Side-chain chemistry in a nanobody against a bacterial secondary thiamine-phosphate synthase enzyme

This site on a bacterial secondary thiamine-phosphate synthase enzyme poses a problem of mixed charge. Acidic and basic side chains lie close together on its loops and strands, among small uncharged patches of valine, threonine and proline. A charged group on the binder can therefore be attracted by one target residue and repelled by the next, while a nonpolar group risks covering atoms that need water or a hydrogen bond.

Target sequence: MNQETCEIVTTARCQIIDIMPQILRFLAGCAPTHSGILLVNSPHTTAGLTINEKTDPHVREDILDHLSRLVPYDTNFKHLEGNSDAHIKTLLTGVSVQLPVVAGKPLLGTWQTVFFCDFDGPRKRELILTFLHK

Starting nanobody: EVQLVESGGGVVQPGGSLRLSCAASGSIPDDYVMAWYRQAPGKQRELVALIFSDGDTKSADSVKGRFTISRVNAKDTVYLQMNSLRPEDTALYYCYMKVIIGSRSFDYWGQGTLVTVSS

Structure prediction before any mutation:
């Protein structure tokens, strides 16, 4: 089992970042020709992970815009003077993804990538990559 | 808890320079980010530059190469050195701080300092 912690730097309060470069670098280092399962985890309560469309940046913009309407920033939450909107958005996206890896390549559809979604940036965030060898 | 006081704004000719400062006071934990944002008339507030508690920085593309954010290690004071100023840099500049304590975060804003770039 190979595992690495990567740093993701965000520059806005809500930001969706394509982390395929981090994934490919990790797999090239530990599993260049191997098959197995890649686990990607967010160890945060205010940043999540998802798989969605990579090619049209409007998809990410629509996601952030509609999440902000669904869960507005609101200081009346019971989470004292905080970031309850970010916690709820993280609940909605989830904090982990798992991908089959075949001969060193993550098995994704043509339009898919893995997104790291920060809901309480700007921050230095952690991303945990784990490869379980076949 | 945390108060932010900006200074250094003013009127300057195109091509000129200004240095903004932001002093943070209060109880400041080790995990934070400080930044400068700006808001021009009729526009949304936008990030100018960030500095993290470990000293790493990021700048917006629109100011890259012209503006530099920095910090004095012995103080919780950050600076924005603005060179080669242009009329489009005219805005109200805000100091910002995000403090992270466990699962909680807190955002603090200064009142802003006005920068006017005109001939």

All structures and effects on binding described here come from computation, and none has been measured. Residues are numbered sequentially along each chain, without an antibody numbering scheme. Each trial makes one or more replacements in the parent, the best nanobody so far, and is compared with it.

At the start, the nanobody's CDR2 lies against target V9, T11 and the stretch from P122 to K124. CDR3 reaches target E81, N83 and the region from D120 to R123. CDR1 touches target P122 through V33, and framework residue L47 rests on target T11.

Trial 1 makes D31E in CDR1, and the modelled interface improves. The aspartate has no consistent partner on the target, whereas the glutamate, longer by one methylene, just reaches target R123. The extra length may bring the negative charge closer to that arginine, although the contact is faint. Over in CDR3, binder S103 also gains a backbone hydrogen bond to target N83. D31E is carried forward.

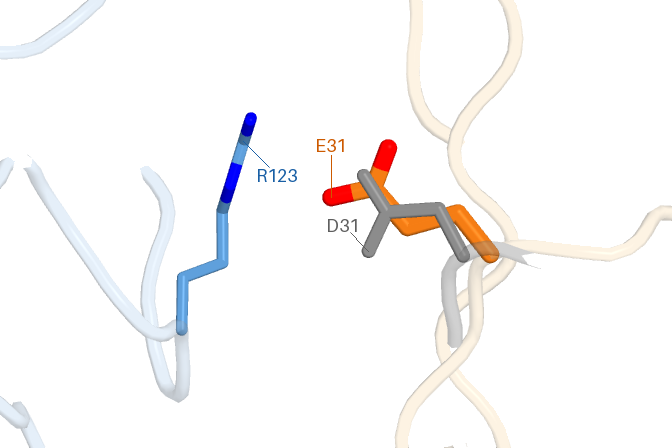
D31E with target R123, showing the old side chain in gray, the new one in orange and the target in blue. Only one of the repeated predictions is pictured each time, with dashes for its possible hydrogen bonds; the description keeps to bonds found in a majority of the models.

Trial 2 combines D56N+S103M, and the modelled interface deteriorates sharply. In the parent, D56 of CDR2 lies against target K124 and forms a salt bridge with it, while S103 makes its backbone hydrogen bond to target N83. The variant cannot be placed reliably on the target, so its contacts are unknown. Asparagine lacks the charge for a salt bridge, and methionine adds nonpolar bulk beside a polar loop. Either could be responsible, and neither is kept.

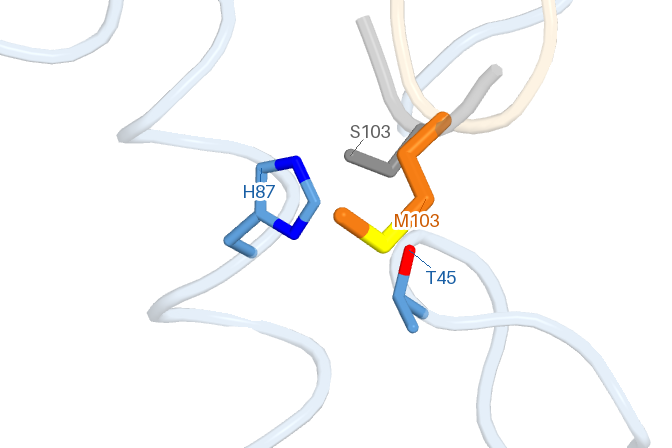
S103M with target T45 and H87.

With R104I in trial 3, the modelled interface again deteriorates sharply. This CDR3 arginine rests against target E81, and so does the isoleucine, but neighbouring binder S103 loses its backbone hydrogen bond to target N83. A nonpolar side chain is probably a poor neighbour for the glutamate, and isoleucine's branching next to the backbone may also disturb the loop. The parent stands.

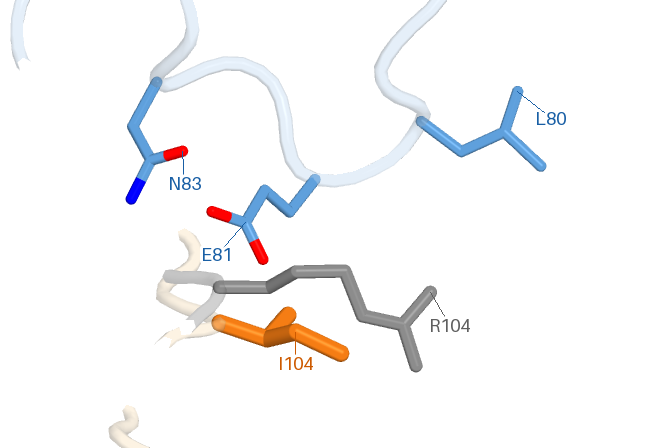
R104I with target L80, E81 and N83.

Trial 4 tries R104L, and the modelled interface deteriorates, though less than with isoleucine. Leucine likewise keeps the contact with target E81, this time with no loss elsewhere. Its branch lies one carbon farther from the backbone, which may spare the loop while still presenting hydrocarbon to a charged residue. Arginine stays.

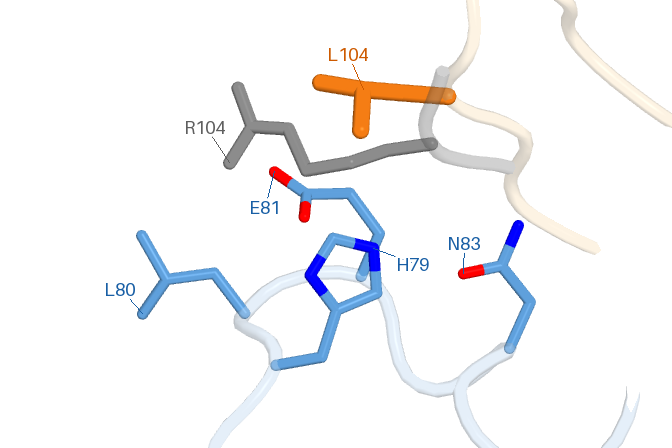
R104L with target H79, L80, E81 and N83.

S105H, in trial 5, brings a large deterioration of the modelled interface. The parent's serine, in CDR3, hydrogen-bonds to both target N83 and D120, linking two separate loops of the site. The histidine variant has no dependable placement. A plausible reading is that an imidazole ring cannot reproduce those bonds in the space that suits a small hydroxyl group. Serine is retained.

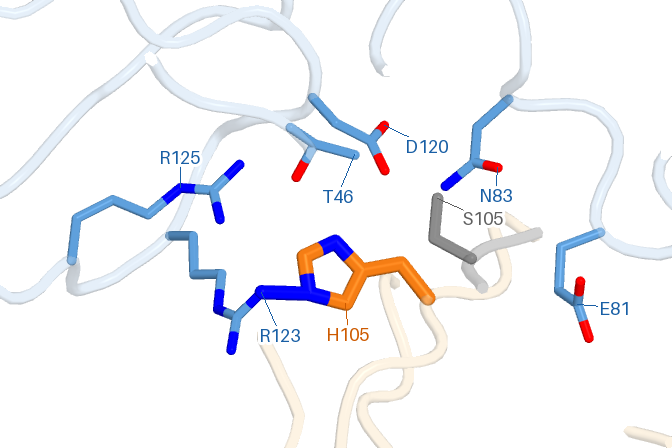
S105H with nearby target residues, including E81, N83, D120 and R123.

Trial 6 reverses a charge in CDR2 with K58E, and the modelled interface improves. The lysine lies against target V9 and T11, the glutamate against V9 alone, and no new salt bridge appears. The contacts do not explain the gain, though a more negative CDR2 might suit the region around target K124 at longer range. The parent now carries D31E+K58E.

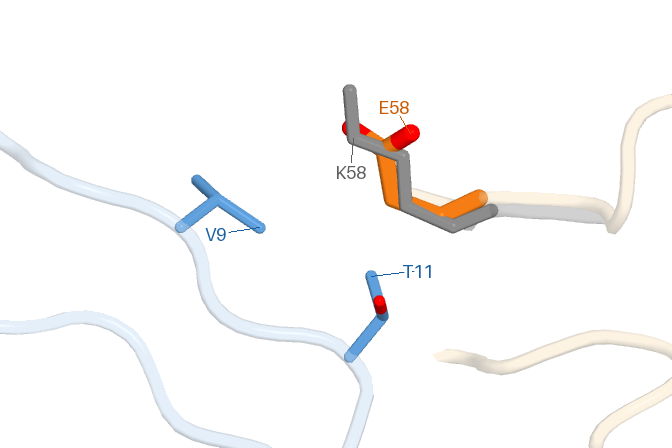
K58E with target V9 and T11.

In trial 7, R104H leaves the modelled interface essentially unchanged. Histidine keeps the arginine's contact with target E81, adds a hydrogen bond to it and also meets target H79. Its polar ring seems to suit this spot better than the aliphatic side chains do, yet the added contacts bring no net advantage over arginine. The replacement is not adopted.

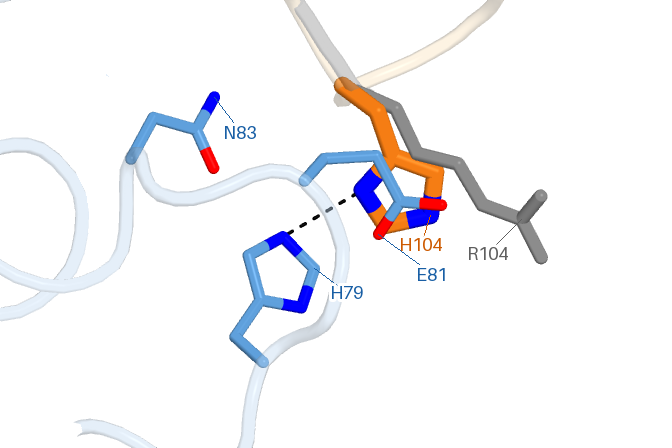
R104H with target H79, E81 and N83.

Trial 8 introduces D54Y+K98L, and the modelled interface deteriorates greatly. Each replacement removes one partner of a salt bridge: binder D54 in CDR2 pairs with target K124, and binder K98 in CDR3 with target D120. The lysine also lies along target G121 and R123, near the like charge of target R13. No trustworthy structure of the complex emerges. Losing the ion pairs probably outweighs any relief from that repulsion, but the two effects cannot be separated, and both replacements are dropped.

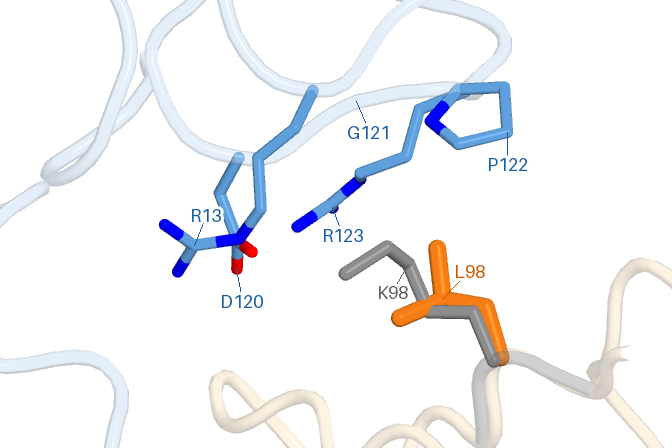
K98L, laid onto the parent's pose, with target R13 and D120 through R123.

After F106Y in trial 9, the modelled interface holds level. Both aromatic rings sit against target E81 from this CDR3 position, and the tyrosine's hydroxyl finds no hydrogen-bond partner on the target. The ring they share appears sufficient for the contact, and the parent keeps phenylalanine.

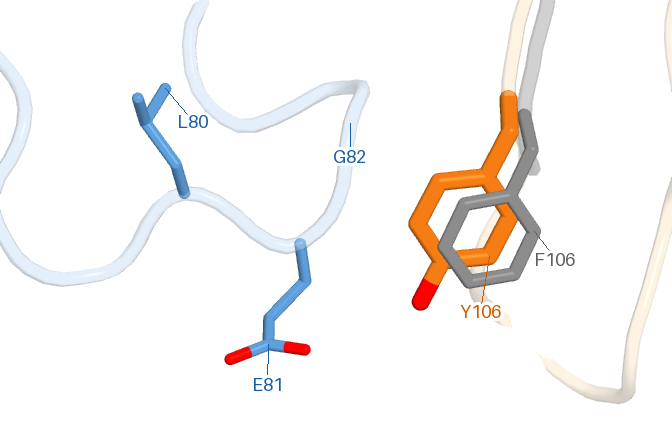
F106Y with target L80, E81 and G82.

Trial 10 pairs F52V+S103L, and the modelled interface deteriorates. In CDR2, F52 spans target V9, R123 and K124, whose carbon atoms offer a ring some nonpolar surface despite the charged tips of the latter two. Valine reaches only V9. Leucine at binder position 103 merely grazes target E81 and N83, without the serine's backbone hydrogen bond. Further along CDR3, S105 loses its bond to target N83, F106 its contact with target E81, and D107 a salt bridge with target R13. The smaller CDR2 footprint and the loosened CDR3 may both contribute, and the pair is discarded.

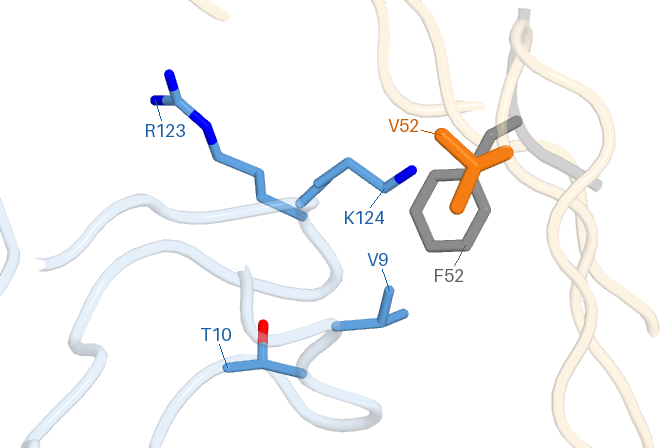
F52V with target V9, T10, R123 and K124.

Trial 11 enlarges a CDR1 side chain with V33Y, and the modelled interface deteriorates. Valine touches target P122, while tyrosine touches both P122 and R123. Binder F106 also gains a contact with target G82, and binder D56 no longer sits near the like charge of target E7. These changes look helpful and do not account for the result, although fitting in so large a ring may carry a cost of its own. Valine remains.

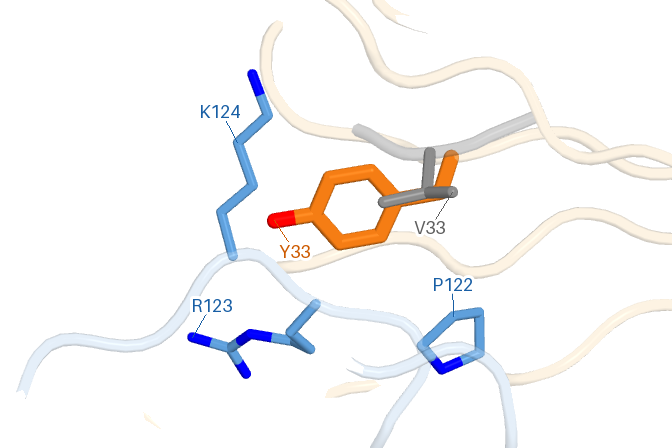
V33Y with target P122, R123 and K124.

Under S105K in trial 12, the modelled interface deteriorates severely. The serine's hydrogen bonds to target N83 and D120 give way to a backbone hydrogen bond to target E81 and simple contact with D120. Lysine forms no salt bridge with that aspartate, and its charge ends up near target R123. Binder K98 loses its contact with target G121 and its proximity to R13, and binder E58 comes off target V9. Together with the histidine result, this suggests that position 105 needs a small hydrogen-bonding side chain. The parent is unchanged.

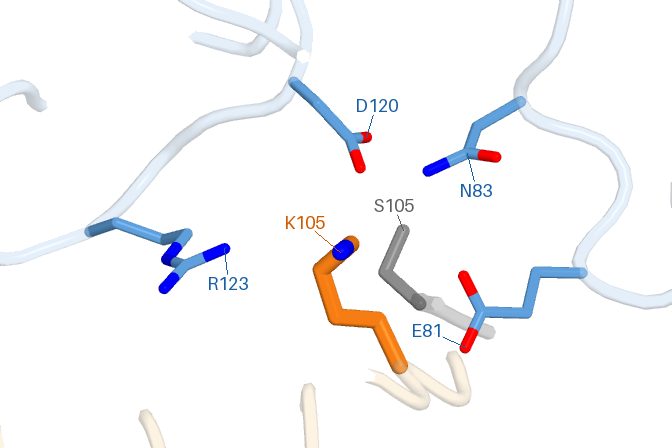
S105K with target E81, N83, D120 and R123.

Trial 13 makes R104G+D107E in CDR3, with no appreciable change in the modelled interface. Glycine trades the arginine's contact with target E81 for a backbone hydrogen bond to it. Binder S105 gains a main-chain bond with E81 but loses its bond to target N83, and binder K98 leaves target R123. At position 107, glutamate keeps the aspartate's hydrogen bond to target Y73, losing both the salt bridge with target R13 and the unfavourable closeness to target D120. Gains and losses may roughly cancel, and neither replacement is carried forward.

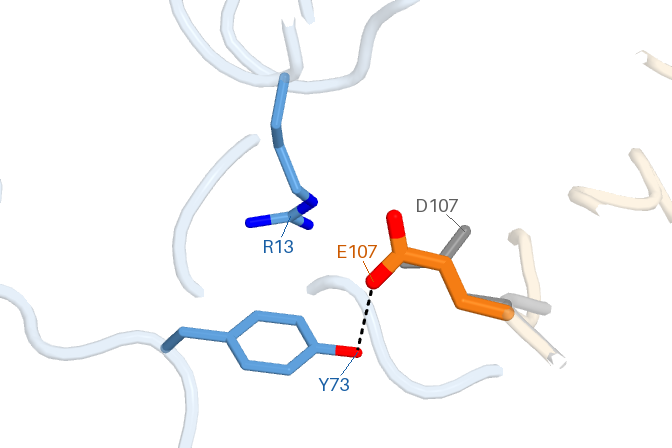
D107E with target R13 and Y73.

With D30S+I100F in trial 14, the modelled interface improves. Position 30 in CDR1 makes no lasting target contact with either side chain, while in CDR3 phenylalanine takes over the isoleucine's contact with target R123. Binder E31 now forms a salt bridge with that arginine, and binder D54 settles against target K124. Meanwhile binder V33 and Y96 draw back from target P122, and binder K98 from R123. A flat aromatic face often pairs well with arginine, but removing a charge next to E31 could also matter, so the credit cannot be assigned. Both replacements enter the parent.

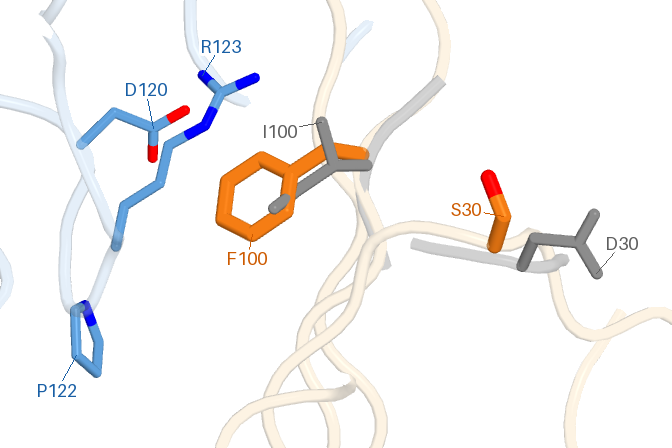
D30S+I100F with target D120, P122 and R123.

Trial 15 tests I101V+R104H, and the modelled interface stays much as it is. Neither isoleucine nor valine at CDR3 position 101 engages the target consistently. Where arginine meets only target E81, histidine again meets H79 as well, this time hydrogen-bonding to H79. As in trial 7, the extra contacts yield no clear benefit, and the parent is retained.

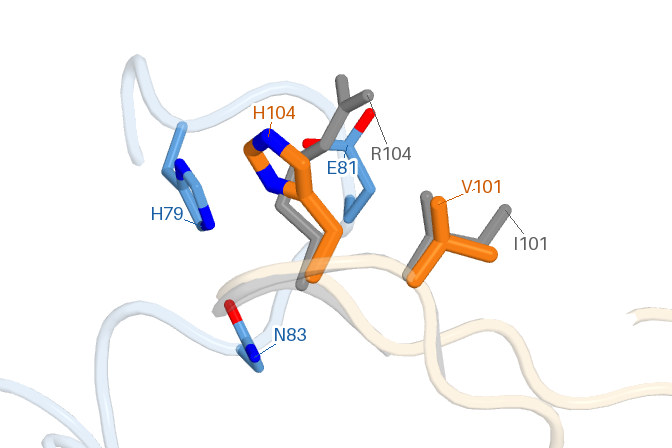
I101V+R104H with target H79, E81 and N83.

V33T+K98Y, in trial 16, makes the modelled interface deteriorate sharply. In this parent V33 only brushes target P122, whereas K98 lies against target D120 and G121 and is salt-bridged to D120. The variant's position on the target is too uncertain to read contacts from. Both variants that replace this lysine fare very poorly, which points to its salt bridge, though each includes a second replacement. Neither change is kept.

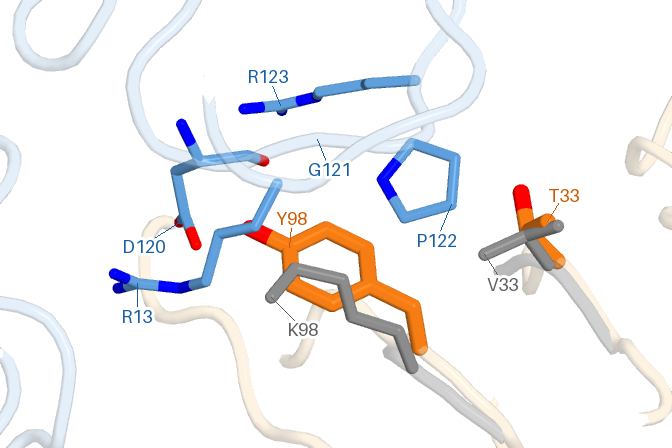
V33T+K98Y, laid onto the parent's pose, with target R13 and D120 through R123.

Trial 17 makes R104N, and the modelled interface neither improves nor deteriorates noticeably. Asparagine gives up the arginine's contact with target E81 and lightly touches target N83 and H87. Neither a positive charge nor that contact therefore seems essential here, and the trouble with isoleucine and leucine more likely lies in their nonpolar bulk. The parent keeps arginine.

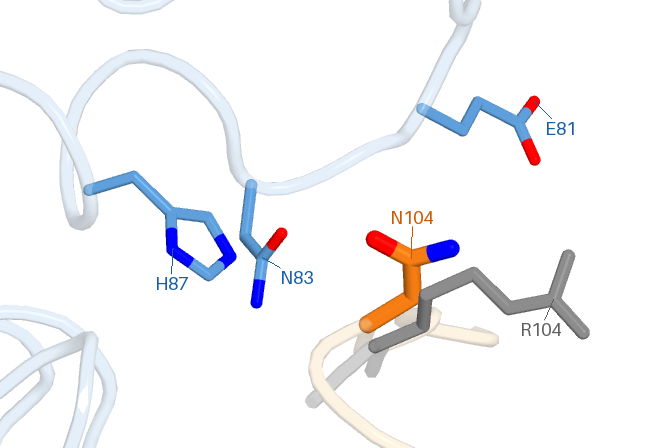
R104N with target E81, N83 and H87.

The best design overall is the one from trial 14, carrying D30S+D31E+K58E+I100F. Its modelled interface is greatly improved over that of the starting nanobody, and the interface structure is predicted with moderate confidence.

Final nanobody: EVQLVESGGGVVQPGGSLRLSCAASGSIPSEYVMAWYRQAPGKQRELVALIFSDGDTESADSVKGRFTISRVNAKDTVYLQMNSLRPEDTALYYCYMKVFIGSRSFDYWGQGTLVTVSS

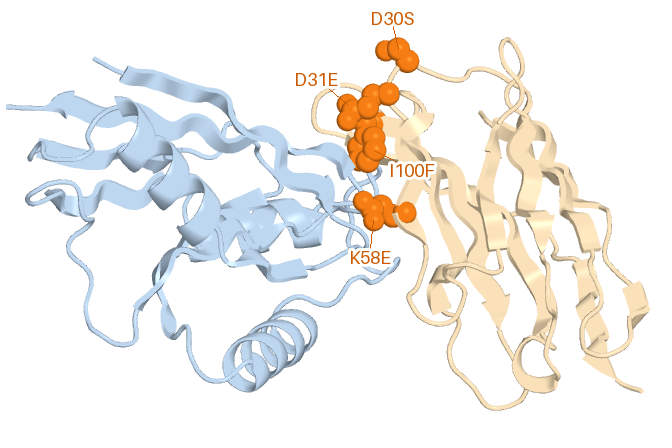
The whole final complex, with the target in pale blue, the binder in pale orange and the side chains that differ from the start as orange spheres.

The predictions favour a binder that answers this target's charges locally. Target R123 and K124 are met by acids, with binder E31 paired to the arginine and binder D54 and D56 to the lysine, and by the aromatic rings of binder F52 and F100. Binder L50 supplies nonpolar contact with target T11 and P122. At binder position 58, which touches target V9 and T11 in the final model, glutamate is preferred to lysine. Target D120 is met by the positive charge of binder K98 and the small hydroxyl of S105, while binder S103 makes backbone hydrogen bonds to target N83 and H87. The preferences at binder positions 31, 58 and 105 rest on single replacements, whereas those at 52, 54, 56, 98, 100 and 103 are inferred from pairs, and position 50 is untested.

The predictions argue against enlarging binder S105, putting tyrosine at position 33, or removing the charges that pair with target D120 and K124. Binder position 104 accepts several polar side chains but fares poorly with branched hydrocarbons, and position 106 takes phenylalanine or tyrosine about equally well. Additional contacts alone are a poor guide to predicted binding here, and the favoured designs keep their main salt bridges and the small polar residues of CDR3 in place.